# A minibinder for a NifX-family protein, one candidate at a time

The target is a predicted Fe-Mo cluster-binding protein of the NifX family, from Gammaproteobacteria.

Target sequence: MKIAVTSQNRKTVTGHAGRCRRFWIYTVDGGEVADKTLLELSKEESFHDSDSNAPHPLDGVDVLLTGGMGPGLAQRMARKGTEAQVTSETDPDAAIKHYLDSRAG

Starting binder sequence: SMTYEERLKEQTIKVMDARHYILAILAEFGVNLAEAIEKGNDSGAALRAIVREAERELRAARRKMRRELRELVRVIRSQ

Structures and changes in binding are all computed here; none has been measured.

1. The first candidate carries H20N+L23M+V31F, three mutations along the binder's first helix. In the parent sequence, H20 rests against target M69 and G70, L23 against target H16, and V31 against target Q8 and N9. The candidate is predicted to bind worse, and the parent sequence stays as it was. The model settles on no clear placement for this candidate, so its new contacts cannot be read. The three mutations came together, and nothing here says which of them matters most.

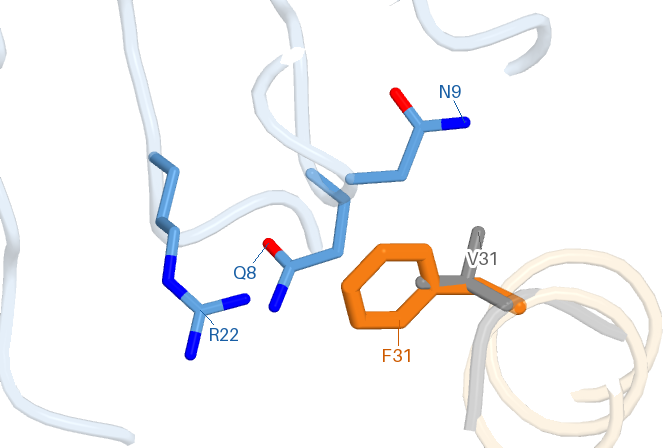
Binder V31F, with the old side chain in gray and the new one in orange, laid onto the earlier design's pose beside target Q8, N9 and R22 in blue. Only one of the repeated predictions is pictured each time, with dashes for its possible hydrogen bonds; the description keeps to bonds found in a majority of the models.

2. Next comes Y21N, a single mutation in the middle of the first helix. Y21 hydrogen-bonds to target R19 and H48 and also lies against both. The candidate is more likely to bind, by the model, and N21 is carried into the parent sequence. N21 keeps both hydrogen bonds but now packs only against H48. Nearby, A24 gains contact with target H16, while L23 loses its own contact there and E35 loses its salt bridge with target R10. A likely reason is that asparagine keeps the polar partnership with less bulk.

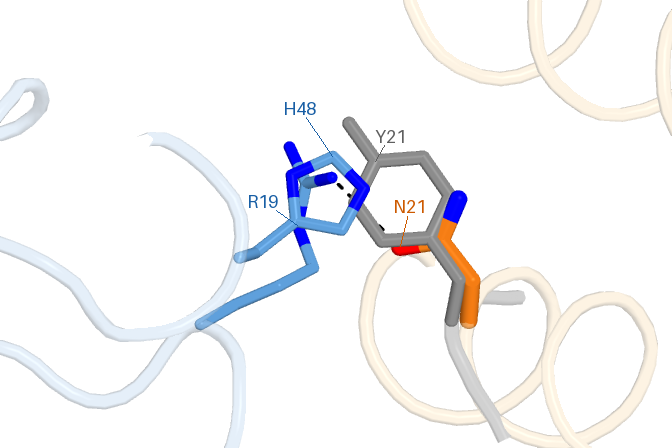
Binder Y21N beside target R19 and H48.

3. This candidate combines N21M+V31I+E57D. N21 has the contacts just described, V31 only grazes target Q8 and N9, and E57, on the binder's second helix, forms salt bridges with target R19 and K43. The predicted effect is negative, and the parent sequence is kept. M21 still packs against H48 but has lost both hydrogen bonds, which methionine's nonpolar side chain would not be expected to replace. I31 packs more firmly on Q8 and N9. D57 holds only R19, while E53 picks up a salt bridge with K43. The loss cannot be pinned on one mutation.

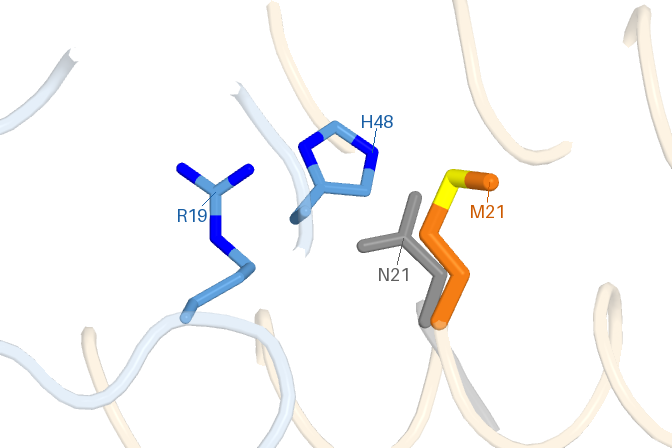
Binder N21M beside target R19 and H48.

4. Here the mutations are D17E+E28Y+E53D. D17, near the start of the contact surface on helix 1, packs against target P71 and its side chain hydrogen-bonds to the backbone of G72. E28 forms a salt bridge with target R19, and E53, on helix 2, comes only marginally close to target K43. The candidate is expected to hurt binding, so the parent sequence does not change. E17 keeps the hydrogen bond but not the packing on P71. Y28 lies against target Q8, R19 and R21 and hydrogen-bonds to R21, yet it no longer offers a negative charge to R19, one possible cost. D53 has no steady contact. Elsewhere, L23 regains H16 and E35 regains R10, while N21 loses its packing on H48 and E57 its salt bridge with K43.

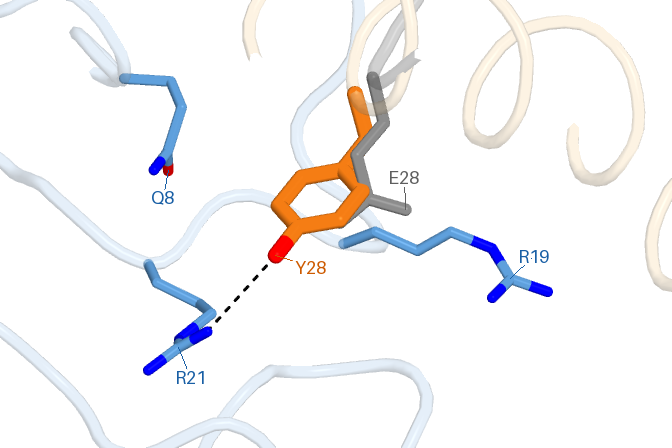
Binder E28Y beside target Q8, R19 and R21.

5. D17W+I25V follows. D17 has the P71 and G72 contacts described above, and I25, further along helix 1, packs against target R19. Predicted affinity decreases sharply, and the parent sequence stands. No clear placement emerges, so the new contacts are unknown. Tryptophan is much larger than aspartate and carries no negative charge, which may count against it, but I25V could share the blame.

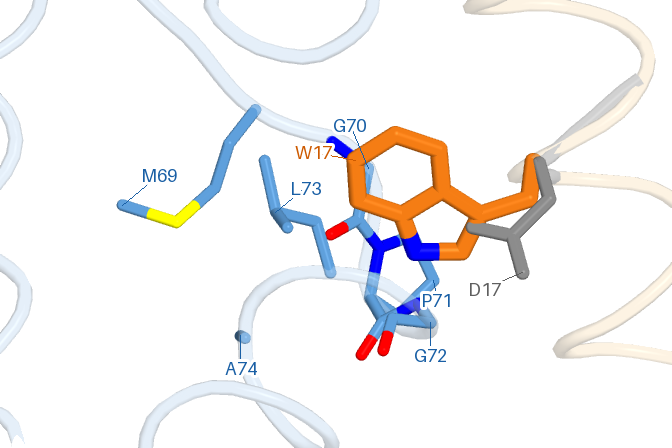
Binder D17W, laid onto the earlier design's pose, beside target M69, G70, P71, G72, L73 and A74.

6. A24N is tested alone. A24 sits on the face of helix 1 that meets the target, touching H16 and R19. The candidate is predicted to bind far worse, and A24 remains in the parent sequence. The pose is too uncertain to show what N24 would touch. Because this is a single mutation, the predicted loss belongs to it; asparagine is larger and more polar than alanine, and there may be little room to spare.

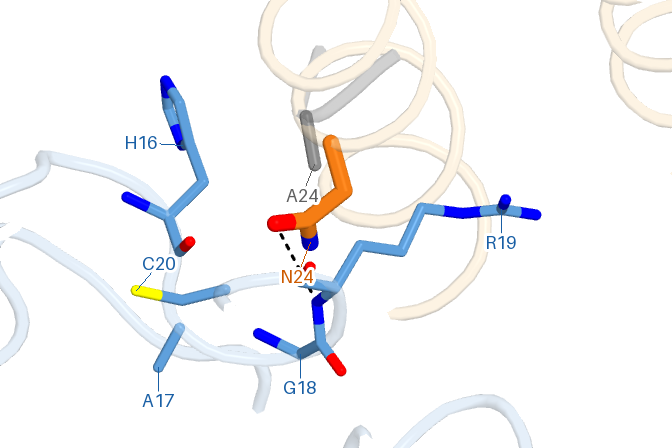
Binder A24N beside target H16, A17, G18, R19 and C20.

7. The next candidate is M16E+A24L+E57N. M16 packs against target P71, A24 touches target H16 and R19, and E57 bridges target R19 and K43. The model gives this candidate a much lower chance of binding, and none of the three is kept. Again there is no dependable pose. Leucine is nonpolar but bulkier than alanine, which would fit a size limit at position 24; still, M16E and E57N also change the chemistry, and their effects are not separated.

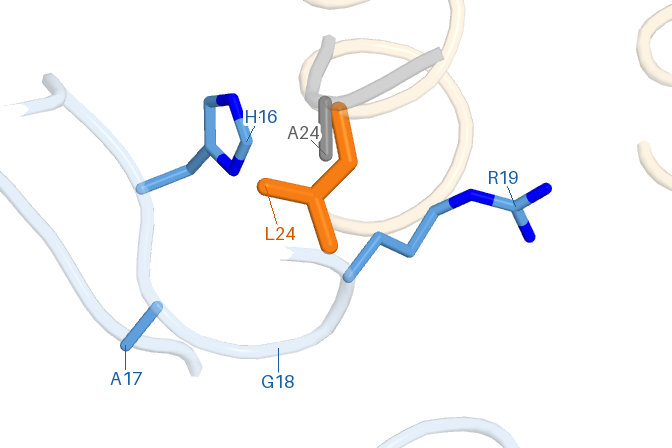
Binder A24L beside target H16, A17, G18 and R19.

8. I13M+R19E changes two positions on helix 1. I13 packs against target P71, while the binder's own R19 has no steady contact with the target. The candidate is predicted to bind better, and both mutations enter the parent sequence. M13 still covers P71 and now reaches target Q75 as well, perhaps because methionine is longer and more flexible. E19 has no steady contact. Elsewhere, H20 gains a hydrogen bond to the backbone of target M69, L23 touches H16 again and E35 recovers its salt bridge with R10, while N21 loses its packing on H48 and A24 its contact with H16. The gain belongs to the pair.

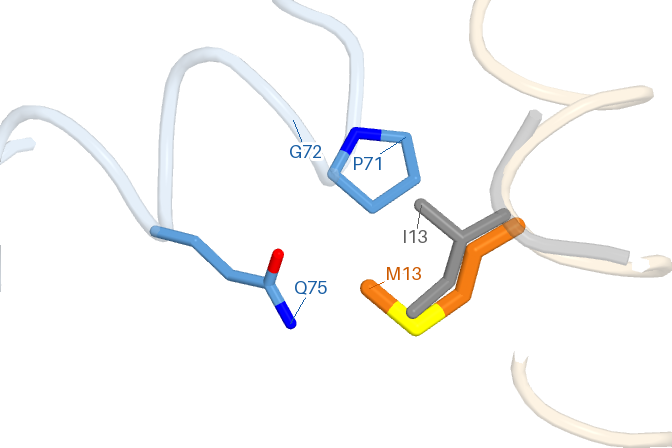
Binder I13M beside target P71, G72 and Q75.

9. D17K+V31N is next. D17 packs on target P71 and hydrogen-bonds to the backbone of G72; V31 now packs on target Q8 and N9. The predicted effect is strongly negative, and the parent sequence is unchanged. No reliable pose shows where K17 or N31 would go. Lysine reverses the charge at position 17, a plausible problem, though this candidate alone cannot clear or convict V31N.

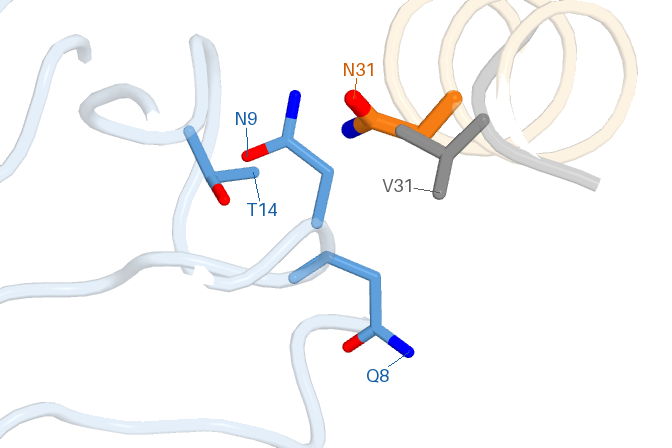
Binder V31N beside target Q8, N9 and T14.

10. A24Q returns to position 24 by itself. In the current parent sequence A24 packs on target R19 only. By the model, the candidate is far less likely to bind, and alanine stays. The pose is readable this time, and Q24 makes more contacts than A24 did: it packs on target H16, G18 and R19, and hydrogen-bonds to H16 and to the backbone of G18 and R19. H20 loses its hydrogen bond to the backbone of M69, and V31 its contact with N9. The added contacts do not explain the drop; the extra bulk may cost more than they return.

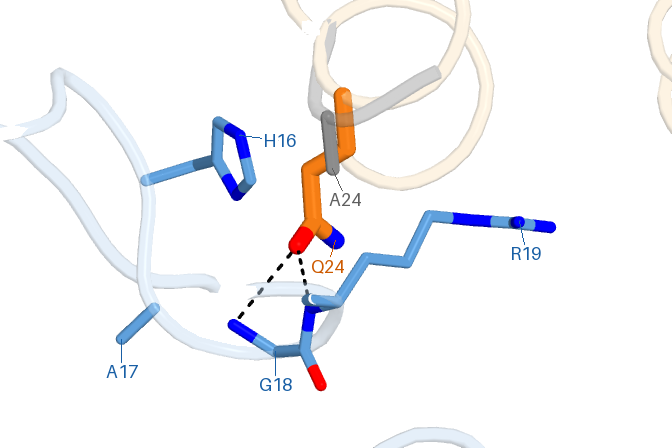
Binder A24Q beside target H16, A17, G18 and R19.

11. Three charge-altering mutations arrive together: L23E+E28R+E38K. L23 packs on target H16, E28 forms a salt bridge with target R19, and E38, further along helix 1, forms one with target K11. Predicted affinity falls by a large margin, and the parent sequence remains. There is no clear pose to read. E28R and E38K would each put a positive charge where the parent sequence offers a negative one to a basic target residue, so repulsion is a likely contributor, with L23E possibly adding to it.

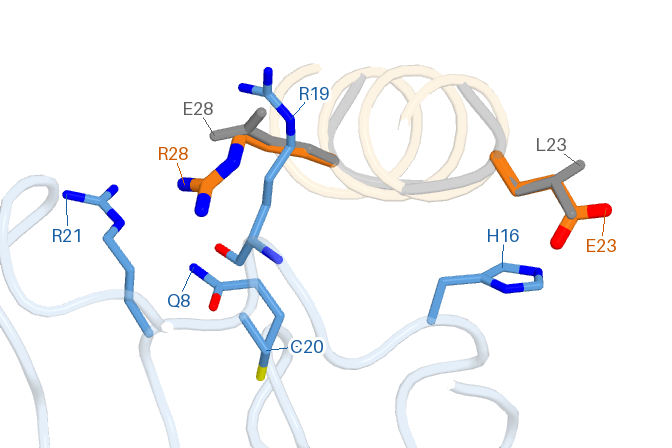
Binder E28R and L23E, laid onto the earlier design's pose, beside target Q8, H16, R19, C20 and R21.

12. N21Y puts tyrosine back at position 21, now beside M13 and E19. N21 hydrogen-bonds to target R19 and H48. The candidate is predicted to bind worse, so asparagine stays. Y21 makes the same hydrogen bonds and also packs on both residues; E53 gains a salt bridge with K43, while H20 loses its hydrogen bond to the backbone of M69. Counting contacts would not predict this result. It does agree with the second candidate, and tyrosine's greater bulk may again be the cost.

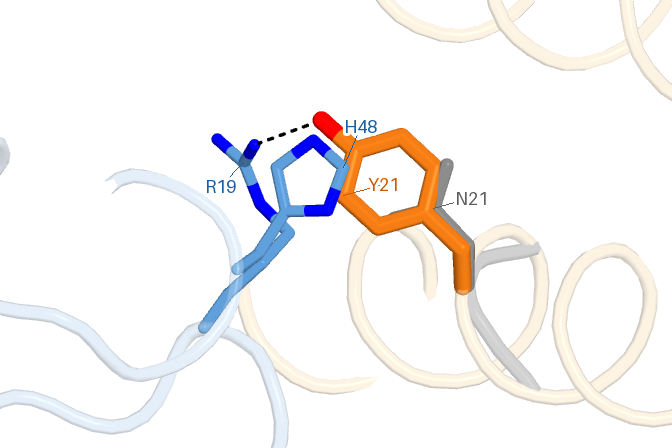
Binder N21Y beside target R19 and H48.

13. I25V+E35L pairs a small trim with the loss of a charge. I25 packs on target R19, and E35 forms salt bridges with target R10 and R22. The candidate is expected to hurt binding badly, and neither mutation is kept. The model offers no trustworthy pose. Leucine cannot form the salt bridges that glutamate makes with two arginines, a likely part of the loss, although I25V is not ruled out.

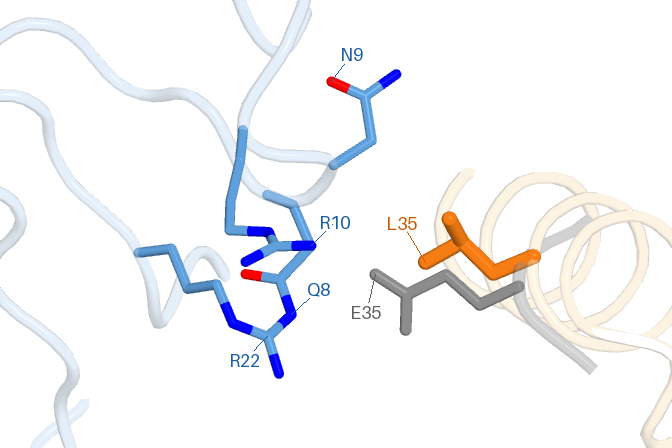
Binder E35L beside target Q8, N9, R10 and R22.

14. K9Q+A27E+V31N changes three positions on helix 1. K9 has no steady contact, A27 only brushes target H16, and V31 packs on target Q8 and N9. The predicted effect is strongly positive, and all three mutations join the parent sequence. E27 packs on target T14, G15 and H16 and hydrogen-bonds to the backbone of G15 and H16, something alanine's side chain cannot do; this is the clearest candidate for the source of the gain. N31 touches only Q8, and Q9 touches nothing steadily. N21 packs on H48 again and E28 now packs on R19, while H20 loses its backbone hydrogen bond, E35 loses R10, and K39 comes near the like charge of target R22. The credit still belongs to the trio.

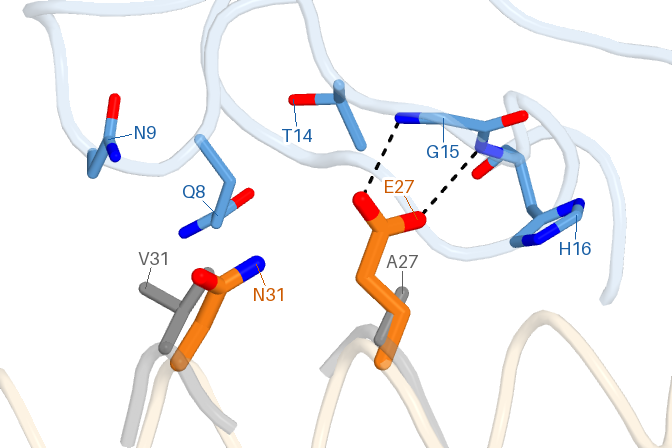
Binder A27E and V31N beside target Q8, N9, T14, G15 and H16.

15. A24Q+N31Q tests two glutamines in the new parent sequence. A24 packs on target R19, and N31 on target Q8. The candidate is predicted to bind far worse, and the parent sequence is kept. Q24 packs on target H16, G18 and R19, Q31 stays on Q8, and E57 loses its salt bridge with K43. Since A24Q alone was also strongly unfavorable earlier, its larger side chain is a reasonable suspect, but the share due to N31Q is unknown.

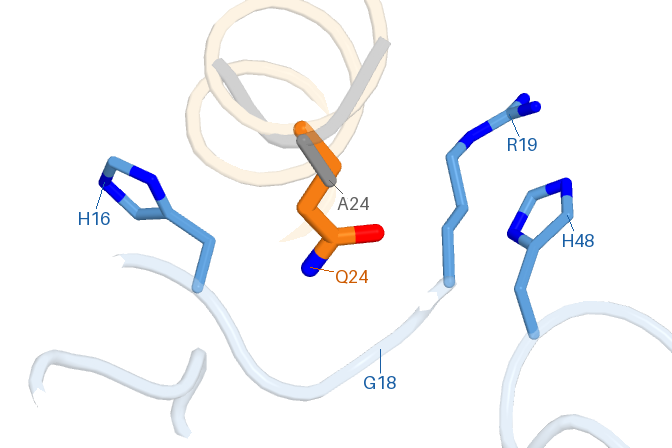
Binder A24Q beside target H16, G18, R19 and H48.

16. L23I is a subtle swap between two nonpolar side chains of equal size. L23 packs on target H16. By the model, the candidate is less likely to bind, and leucine remains. I23 packs on H16 too, and no other contact is seen to change, so the contacts leave the drop unexplained. The different branching of the side chain may matter.

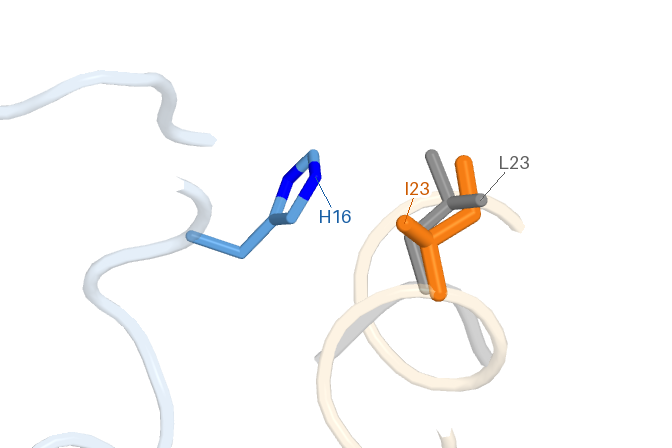
Binder L23I beside target H16.

17. N21Q+L23R alters two neighboring contact positions. N21 hydrogen-bonds to target R19 and H48 and packs on H48, while L23 packs on target H16. Predicted affinity decreases greatly, and both old residues stay. Q21 still packs on H48 but loses both hydrogen bonds, a plausible part of the cost. R23 remains against H16. E57 loses its salt bridge with K43, and K39 now sits near the like charge of target R10. The two mutations' shares cannot be divided.

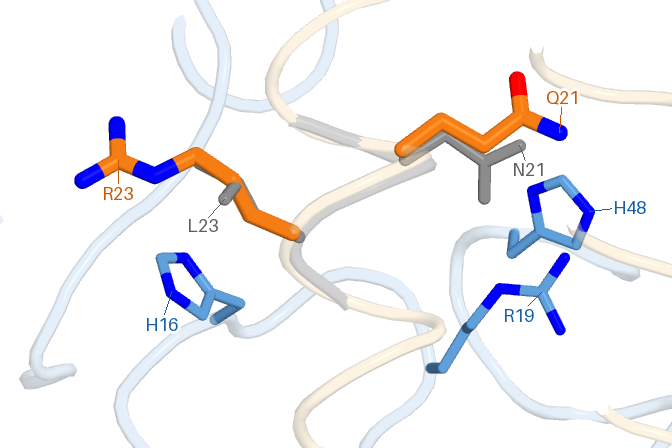
Binder N21Q and L23R beside target H16, R19 and H48.

18. L23Y is a single mutation at the same leucine, which packs on target H16. The prediction is essentially unchanged, and the parent sequence keeps L23. Y23 also packs on H16, while N21 loses its packing on H48. An aromatic side chain seems to be tolerated here without offering a clear advantage.

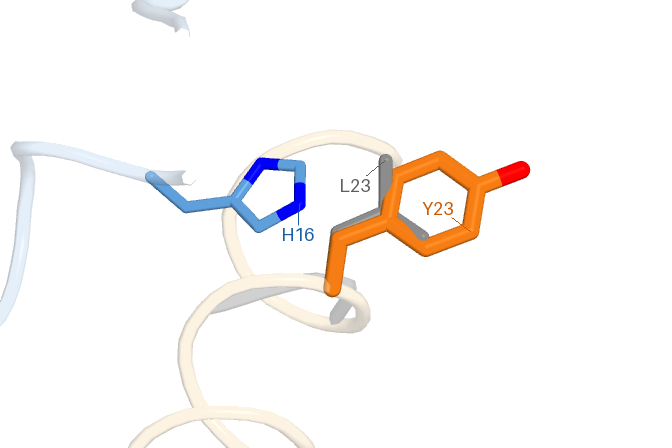
Binder L23Y beside target H16.

The best design overall is therefore the parent sequence from candidate 14, with K9Q, I13M, R19E, Y21N, A27E and V31N relative to the start. It is predicted to bind far better than the starting sequence.

Final binder sequence: SMTYEERLQEQTMKVMDAEHNILAILEEFGNNLAEAIEKGNDSGAALRAIVREAERELRAARRKMRRELRELVRVIRSQ

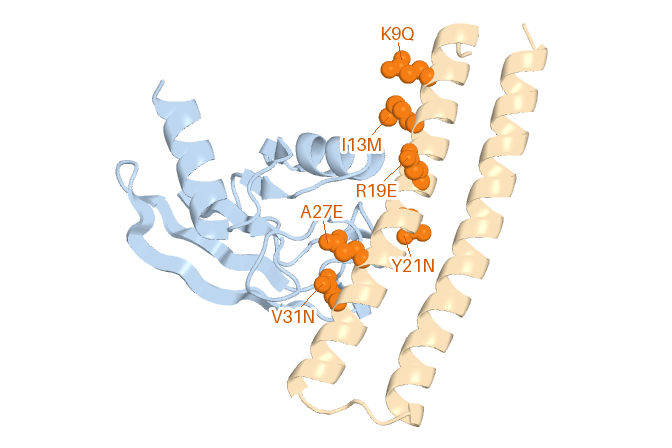
The whole final complex, with the target in pale blue, the binder in pale orange and the side chains that differ from the start as orange spheres.

What does this target want from a binder? The predictions favor a first helix that carries most of the interface, with support from E57 on the second.

At the P71 end, they favor nonpolar side chains at 13 and 16 and aspartate at 17. M13 arrived with R19E, so its own share is uncertain. Glutamate, tryptophan and lysine at 17 all appeared in losing combinations.

In the middle, position 24 gives the firmest lesson: keep alanine. Asparagine and glutamine each did far worse alone, and leucine fared no better in company. Position 21 favors asparagine, a compact polar residue facing target R19 and H48; tyrosine is less favorable in two backgrounds. At 23, leucine or tyrosine suits target H16, and isoleucine is worse.

Further along, glutamate at 27 is promising beside T14, G15 and H16, though it was never tested alone. Position 31 remains unsettled, since asparagine appeared in both a losing and a winning combination.

Finally, the target presents several basic residues, and the predictions favor meeting them with acids: E28 and E57 for R19, E35 for R22, E38 for K11, and E57 also for K43. Removing or reversing these charges is best avoided, with the caution that every such mutation was tried alongside others. Above all, more contacts did not always mean a better prediction, as A24Q and N21Y show.